Student: What chemical problem does this site on small, acid-soluble spore protein H from Eubacteriales pose?

Tutor: Acidic and greasy side chains lie close together, with lysines nearby, so an antibody must cover nonpolar surface while accommodating both charges. Effects on binding may sound convincing here, but they and the structures are computed, not measured.

Student: The target sequence is: MDAARAQQIIESDQVIEVLHEGSPVWIEKVMDNNMAHVSYIHTKEEKDVPLYMLVEKELPKNFH

The starting antibody Fv, numbered sequentially along each chain, is: VH: QVQLQESGPGLVQPSQSLSITCTVSGFSLNYKKVHWVRQSPGKGLEWLGVIFASGNPRYNAAFISRLSISKDNSKSQVFFKMNSLQTNDTAIYFCVRAVEYERGFGYWGQGTLVTVSA VL: DVLMTQTPLSLPVSLGDQASISCRSSQTLLLSNGVNLLEWYLQKPGQSPKLLIYKASDRASGVPDRFSGSGSGTDFTLKISRVEAADLGVYYCFQSYSKPYTFGGGTKLEIK

This is the structural model for those sequences.
Amino acid sequence: MDAARAQQIIESDQVIEVLHEGSPVWIEKVMDNNMAHVSYIHTKEEKDVPLYMLVEKELPKNFH
Amino acid sequence: QVQLQESGPGLVQPSQSLSITCTVSGFSLNYKKVHWVRQSPGKGLEWLGVIFASGNPRYNAAFISRLSISKDNSKSQVFFKMNSLQTNDTAIYFCVRAVEYERGFGYWGQGTLVTVSA
Amino acid sequence: DVLMTQTPLSLPVSLGDQASISCRSSQTLLLSNGVNLLEWYLQKPGQSPKLLIYKASDRASGVPDRFSGSGSGTDFTLKISRVEAADLGVYYCFQSYSKPYTFGGGTKLEIK
């Protein structure tokens, strides 16, 4: 994703789920040089990762 | 050591504006967002809004017409302004920060009491 | 807005008793990744609230293991296995699933 979208996700009223290498993350901050600081939801690990490696989880196509 | 401290006017008359300053230390406002919460006898704890590291605010819709949150990163200060106060706005006002991994509000200011009285 | 309903409003106990506090949300707090965005806070008289539990069941740093959170979706419970004097105060549940974030009405844990 790009920096503008990552910032929209941080500021959203609803949680938008994000993956890094298949693992759920919180985007903590958009950084310079197309990086983001993330925290891994299921661990205590935090790290800086390239924005292009962050993937939004799309809404299901079939709604109930 | 993360600390937040509120400074407010104490007593405000109805229809006046409230201004509260939150001074932070042990972290940078360039990197962390700050939330505002109040506690009143009538409605308990209420989340009022947040200012993000970007400087963009987000408000509880119940307060959006009269609430403004801003900051000065170089002074380590967050500014809370609420217009058109009434007596039911009497509350303790807190500035609050989440813990990164836990995401819960682990860092609270001591709170500042604001009394709205005619 | 997500409504958070706590029961009971007041919970009188003797020291050493087990205490159980319920919180129900008007909508699910469960993310598709399995996390519940539900927290518990304790406020002692004259103090700011303190975080006890996050993600419905994870204890915050420094919180004793006699505090345990459970539940998922819309129904959550906080248990205190052996109440001590330091545990007295008002307990609040809280959701950060959607803005505006909302608190429960509180449960006062007090000596009977």
């Amino acid at each position: 994703m790009d920096a503008a979208r990552a910032q929209q996700i941080i500021e959203s009223d609803q949680v938008i789920e994000v993956l890094h290498e298949g693992s759920p993350v919180w985007i903590e901050k958009v950084m310079d040089n197309n990086m983001a600081h993330v925290s891994y939801i299921h661990t205590k690990e935090e790290k800086d990762v390239p924005l292009y490696m962050l993937v939004e989880k799309e809404l299901p196509k079939n709604f109930h | 050591q993360v600390q937040l401290q509120e400074s407010g006017p104490g007593l405000v008359q109805p229809s006046q504006s409230l201004s509260i300053t939150c001074t932070v230390s042990g972290f940078s406002l360039n990197y962390k967002k700050v939330h505002w919460v109040r506690q009143s006898p009538g409605k308990g704890l209420e989340w009022l809004g947040v200012i993000f590291a970007s400087g963009n605010p987000r408000y509880n819709a119940a307060f959006i017409s009269r609430l403004s949150i801003s900051k000065d990163n170089s002074k380590s200060q967050v500014f809370f302004k609420m217009n058109s106060l009434q007596t039911n706005d009497t509350a303790i006002y807190f500035c609050v920060r989440a813990v990164e991994y836990e995401r819960g509000f682990g860092y609270w200011g001591q709170g500042t009491l604001v009394t709205v009285s005619a | 807005d997500v409504l958070m309903t706590q029961t009971p409003l007041s919970l009188p106990v003797s020291l050493g008793d087990q205490a159980s506090i319920s919180c129900r949300s008007s909508q699910t707090l469960l993310l598709s990744n399995g996390v519940n965005l539900l927290e518990w806070y304790l406020q002692k008289p004259g103090q700011s609230p303190k975080l006890l539990i996050y993600k419905a069941s994870d204890r915050a740093s420094g919180v004793p293991d006699r505090f345990s959170g459970s539940g998922s979706g819309t129904d959550f419970t906080l248990k205190i296995s052996r109440v001590e004097a330091a545990d007295l105060g008002v307990y609040y549940c809280f959701q950060s699933y959607s803005k505006p974030y909302t608190f429960g009405g509180g449960t006062k844990l007090e000596i009977k």

What happens with heavy-chain Phe52→Tyr and Glu100→Thr, plus light-chain Leu30→Gln?

Tutor: The calculation favors this variant, which becomes the incumbent. In CDR-H3, Glu100 crowds the target's Glu46, so neutral threonine plausibly relieves repulsion. Tyr52 keeps the packing on target Ile10 and Glu11, and light-chain position 30 makes no steady contact. Simultaneous mutations leave individual credit uncertain.

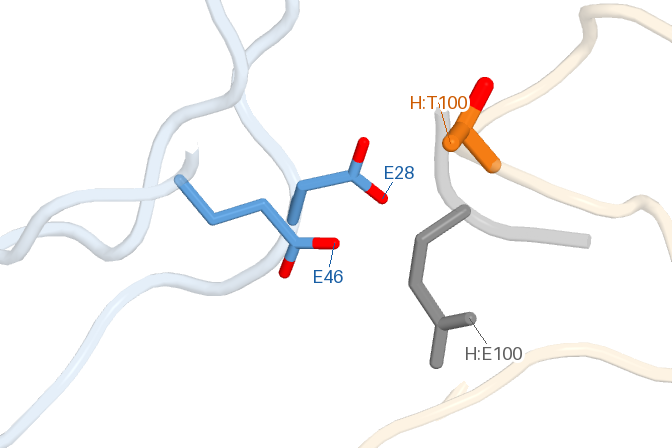
Heavy-chain Glu100→Thr near target Glu28 and Glu46, with the old side chain gray, the new orange and target residues blue. Only one of the repeated predictions is pictured each time, with dashes for its possible hydrogen bonds; the description keeps to bonds found in a majority of the models.

Student: And heavy-chain Tyr52→Arg and Arg103→Tyr with light-chain Val35→Ile?

Tutor: They are strongly disfavored, and no reliable pose emerges. In the incumbent, Tyr52 in CDR-H2 covers target Ile10 and Glu11, while Arg103 rests on target Trp26. Losing the ring at 52 may matter, but there are no new contacts to interpret.

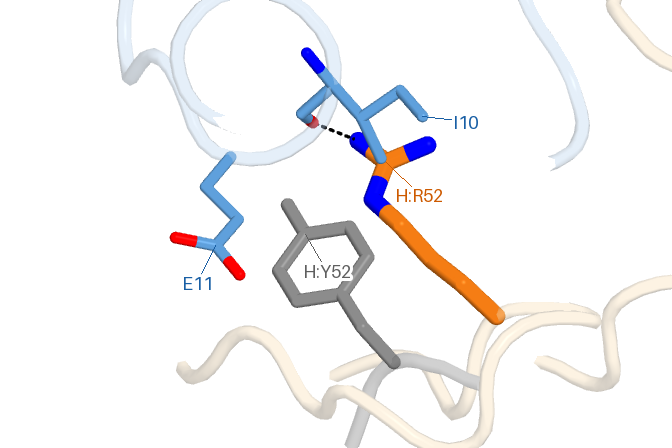
Heavy-chain Tyr52→Arg with target Ile10 and Glu11.

Student: What about heavy-chain Lys33→Arg and light-chain Tyr97→Val?

Tutor: The modelled interaction gets stronger, and both carry forward. Lys33 in CDR-H1 has no steady partner, whereas arginine's branched tip forms a salt bridge with target Glu28 and hydrogen-bonds to the backbone there and at Ile27. Val97 gains a backbone hydrogen bond to target Val15, which tyrosine only brushes.

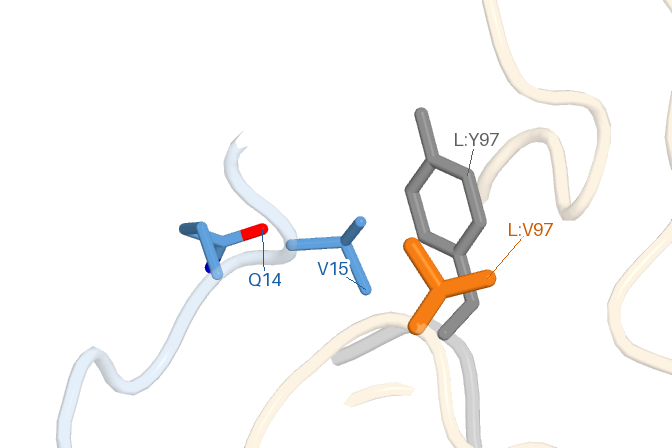
Light-chain Tyr97→Val beside target Gln14 and Val15.

Student: Suppose we take heavy-chain Ser54→Leu with light-chain Leu31→Pro and Ser98→Arg?

Tutor: That is predicted to be very harmful. Leu54 trades a hydrogen bond to target Gln7 for packing on Lys29. Arg98 still bonds to target Gln14, but Pro31 loses contact with target Glu17. Proline may distort CDR-L1, since light-chain Asn33 also loses its Glu17 bond. Heavy-chain Arg33's salt bridge disappears too.

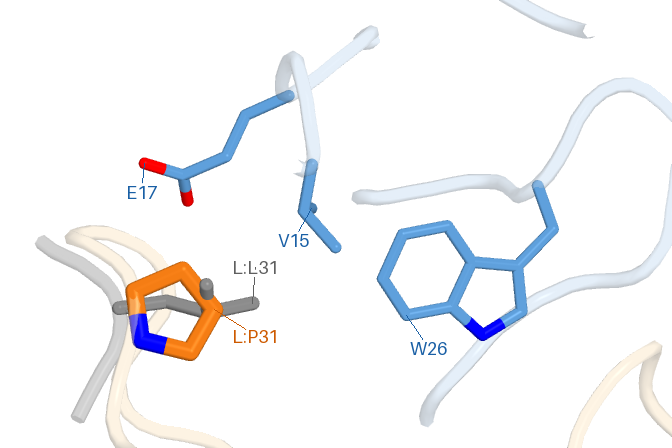
Light-chain Leu31→Pro near target Val15, Glu17 and Trp26.

Student: How do heavy-chain Tyr31→Ser and Lys32→Arg fare with light-chain Ser98→Lys?

Tutor: The modelled interaction weakens. Serine is too small to reproduce Tyr31's packing on target Lys29, Met31 and His37. Arg32 merely preserves a salt bridge to target Glu46, and Lys98 touches target Gln14 without serine's hydrogen bond.

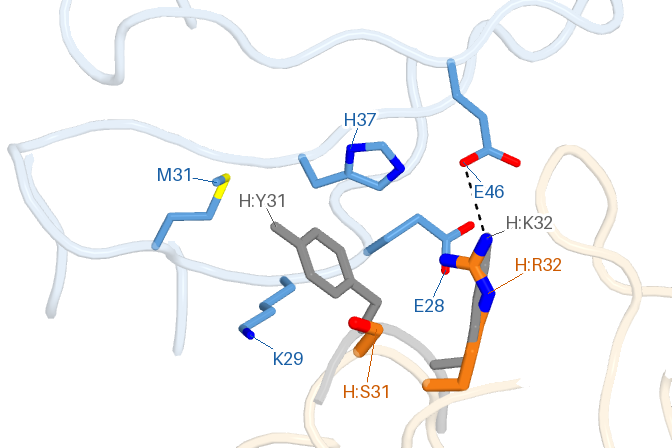
Heavy-chain Tyr31→Ser and Lys32→Arg near target Lys29, Met31, His37 and Glu46.

Student: What of heavy-chain Asn30→Tyr, Tyr52→His and Arg103→Ile?

Tutor: The calculation heavily disfavors them. Tyr30 loses asparagine's side-chain hydrogen bond to target Lys29, and His52 loses tyrosine's to the target Ile10 backbone. Ile103 still lies on target Trp26. Heavy-chain Thr100 gains bonds, so the contacts only partly explain the drop.

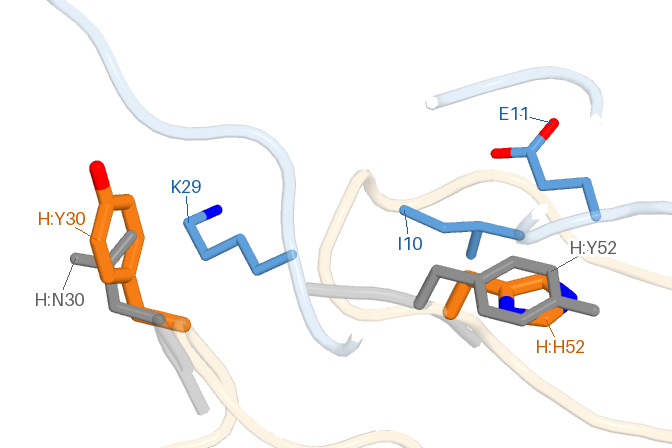
Heavy-chain Tyr52→His and Asn30→Tyr with target Ile10, Glu11 and Lys29.

Student: And heavy-chain Tyr52→Thr and Thr100→Ile, with light-chain Leu31→Gln?

Tutor: These are predicted to do great harm, leaving no trustworthy pose. Threonine removes the ring over target Ile10, isoleucine puts a purely greasy group by target Glu46, and glutamine puts a polar one by target Val15. Any could contribute.

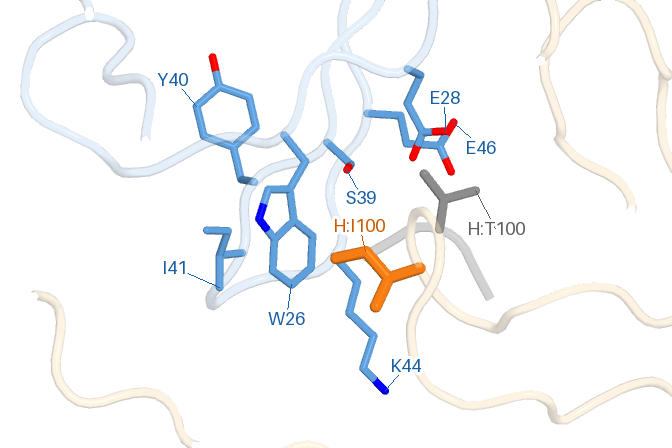
Heavy-chain Thr100→Ile among target Trp26, Glu28, Ile41, Lys44 and Glu46.

Student: What follows from heavy-chain Tyr31→Phe with light-chain Val35→Asp and Lys99→Asn?

Tutor: A much weaker modelled interaction. Phe31 keeps target His37 but loses Lys29 and Met31. Asn99 in CDR-L3 loses lysine's hydrogen bond to the target Ser12 backbone, along with the positive charge beside Asp13. Asp35, like valine, hardly reaches the target.

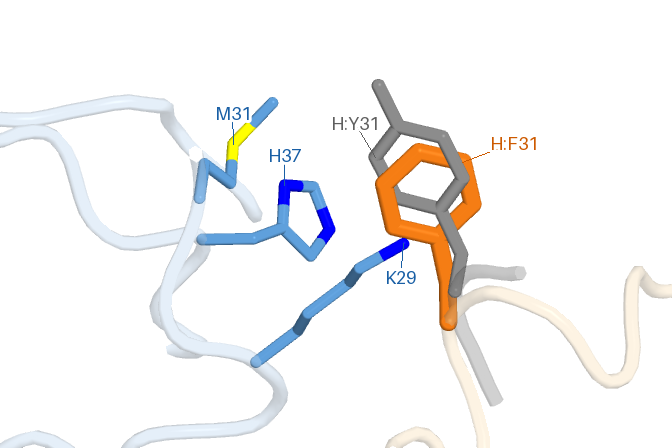
Heavy-chain Tyr31→Phe with target Lys29, Met31 and His37.

Student: How about heavy-chain Tyr31→Trp and Thr100→Ser, plus light-chain Leu31→Gly?

Tutor: The variant is disfavored. Tryptophan keeps tyrosine's partners, but Ser100 only grazes target Glu46, and glycine gives up leucine's packing on target Val15 and Glu17. The smaller residues may leave gaps.

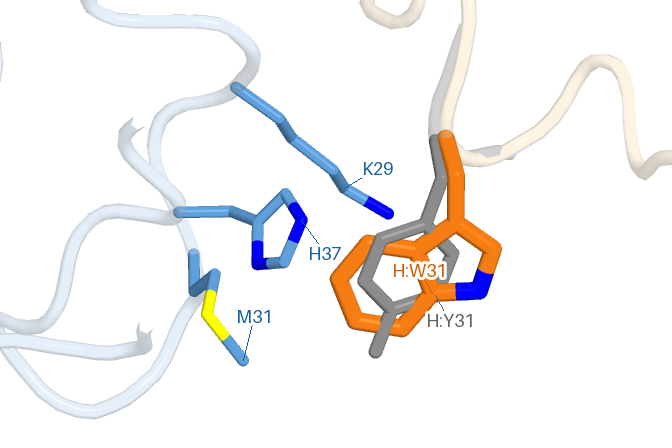
Heavy-chain Tyr31→Trp with target Lys29, Met31 and His37.

Student: What about heavy-chain Tyr52→Phe, Arg103→Gln and Gly106→Leu?

Tutor: Together they are predicted to be helpful, giving a new incumbent. Phe52 still covers target Ile10 and Glu11, so the hydroxyl seems dispensable. Gln103 leaves target Trp26, and heavy-chain Arg33 now packs there. Heavy-chain Lys32 adds a salt bridge to target Glu28. Leu106 has no steady contact, so any effect is probably indirect.

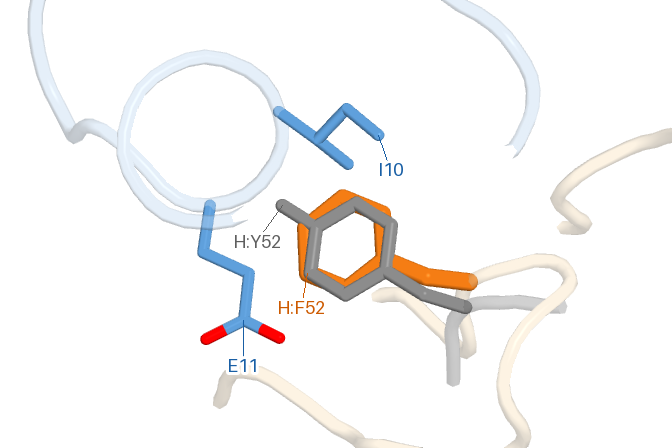
Heavy-chain Tyr52→Phe against target Ile10 and Glu11.

Student: And heavy-chain Val99→Tyr with light-chain Lys99→Tyr?

Tutor: The modelled interaction becomes far weaker. The heavy-chain tyrosine adds a hydrogen bond to the target Lys44 backbone. The light-chain tyrosine, however, loses the bond to target Ser12 and the charge near Asp13, as asparagine does. Neighboring Ser98 also lets go of target Gln14.

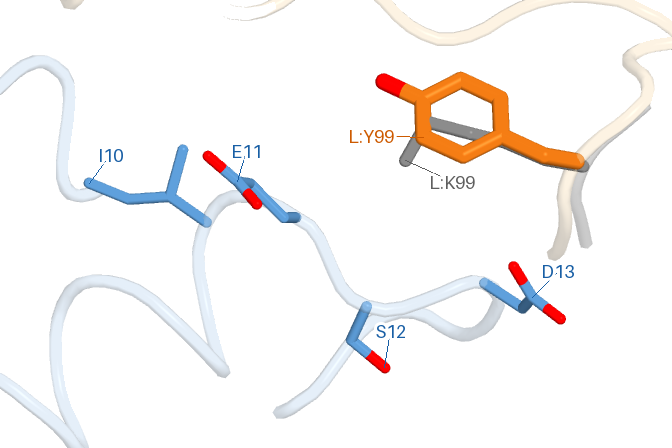
Light-chain Lys99→Tyr beside target Ser12 and Asp13.

Student: What do heavy-chain Ser54→Gly and Glu102→Phe do with light-chain Asn33→Ser?

Tutor: They are predicted to be harmful. Phe102 extends packing from target Ile41 to Val15 and Glu17, Ser33 still bonds to Glu17, and position 54 remains peripheral. Heavy-chain Thr100 loses target Ile41, but the contacts offer no clear explanation.

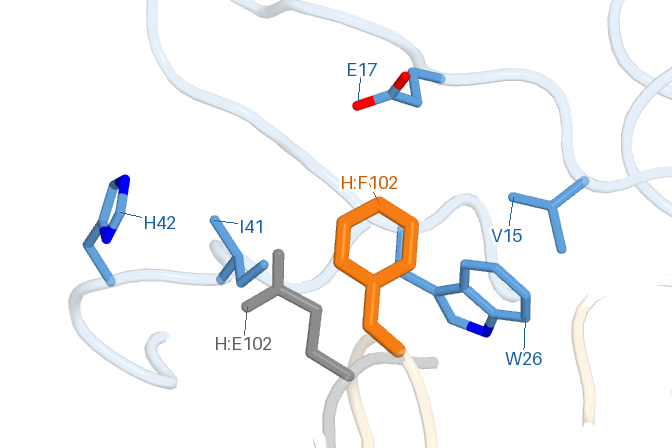
Heavy-chain Glu102→Phe near target Val15, Glu17 and Ile41.

Student: Consider heavy-chain Ser54→Phe and Ala98→Val with light-chain Ser98→Glu.

Tutor: The calculation strongly disfavors them. Phe54 scarcely touches the target, and Val98 gains packing on target Trp26. Glu98 keeps the hydrogen bond to target Gln14 but brings negative charge near Asp13, a possible cost that the contacts don't establish.

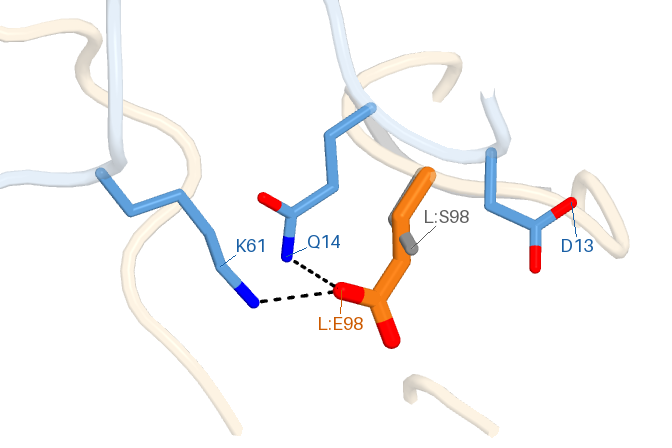
Light-chain Ser98→Glu near target Asp13 and Gln14.

Student: And heavy-chain Gln103→Arg and Leu106→Asn, with light-chain Val97→Tyr?

Tutor: The modelled interaction gets weaker, and the pose shifts. Arg103 packs on target Lys44, while Asn106 and Tyr97 make little contact. Heavy-chain Lys32 loses target Glu28 and Arg33 loses Trp26, suggesting that 103 and 106 may influence how CDR-H1 sits.

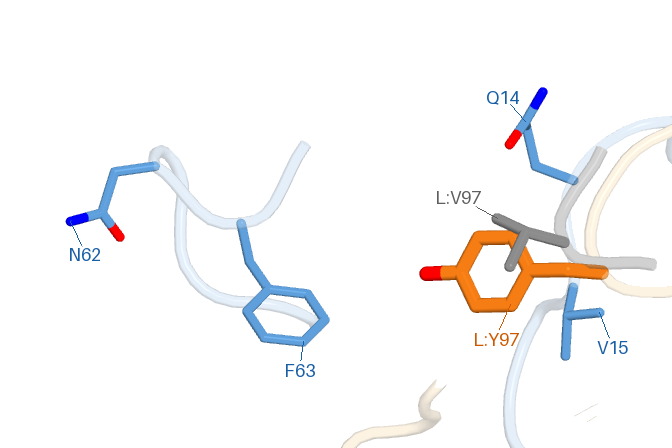
Light-chain Val97→Tyr near target Gln14 and Val15.

Student: What about heavy-chain Asn30→His with light-chain Thr28→Ser and Leu31→Tyr?

Tutor: They are predicted to be harmless but no help, so the incumbent stays. His30 preserves the hydrogen bonds to target Lys29, and position 28 stays clear of the target. Tyr31 covers target Val15 and adds Glu17, while light-chain Asn33 loses its Glu17 bond, perhaps an even trade.

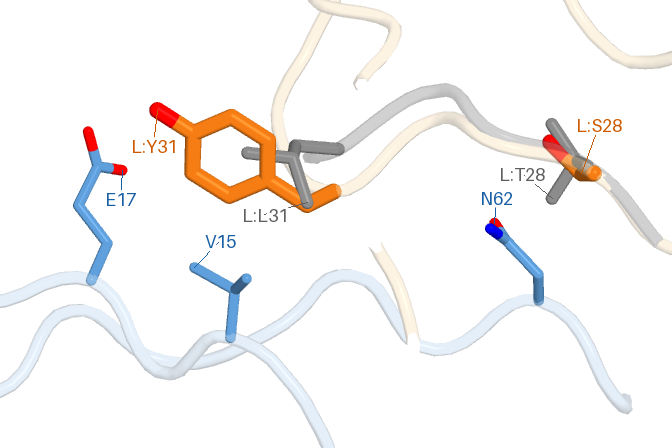
Light-chain Leu31→Tyr and Thr28→Ser, with target Val15 and Glu17.

Student: Which design is best overall?

Tutor: The one carrying heavy-chain Lys33→Arg, Glu100→Thr, Arg103→Gln and Gly106→Leu, with light-chain Leu30→Gln and Tyr97→Val. The calculation favors it greatly over the start, with a confident interface.

Its sequence is: VH: QVQLQESGPGLVQPSQSLSITCTVSGFSLNYKRVHWVRQSPGKGLEWLGVIFASGNPRYNAAFISRLSISKDNSKSQVFFKMNSLQTNDTAIYFCVRAVTYEQGFLYWGQGTLVTVSA VL: DVLMTQTPLSLPVSLGDQASISCRSSQTLQLSNGVNLLEWYLQKPGQSPKLLIYKASDRASGVPDRFSGSGSGTDFTLKISRVEAADLGVYYCFQSVSKPYTFGGGTKLEIK

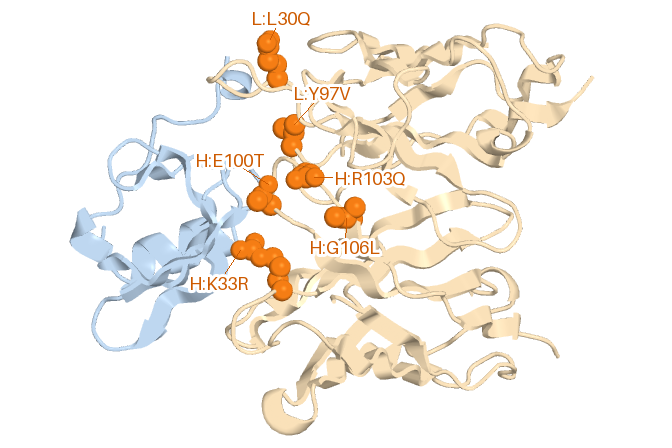
The final complex, target pale blue and binder pale orange, with side chains differing from the start as orange spheres.

Student: So what does this target want?

Tutor: The predictions favor positive charges facing its acids: heavy-chain Lys32 and Arg33 at target Glu28, Lys32 also at Glu46, and heavy-chain Arg58 and light-chain Lys99 by target Asp13. They favor phenylalanine or tyrosine at heavy-chain 52 over target Ile10, tyrosine at heavy-chain 31 against target Lys29 and His37, and leucine or tyrosine at light-chain 31 on target Val15. Heavy-chain Tyr101 covers target Trp26 and Ile41, beside neutral Thr100. Compact polar residues at heavy-chain 30 and light-chain 33 and 98 bond to target Lys29, Glu17 and Gln14, respectively.

Though no mutation is isolated, the predictions argue against an acid at heavy-chain 100, bulk at heavy-chain 54, charge at light-chain 98, and replacing light-chain Lys99.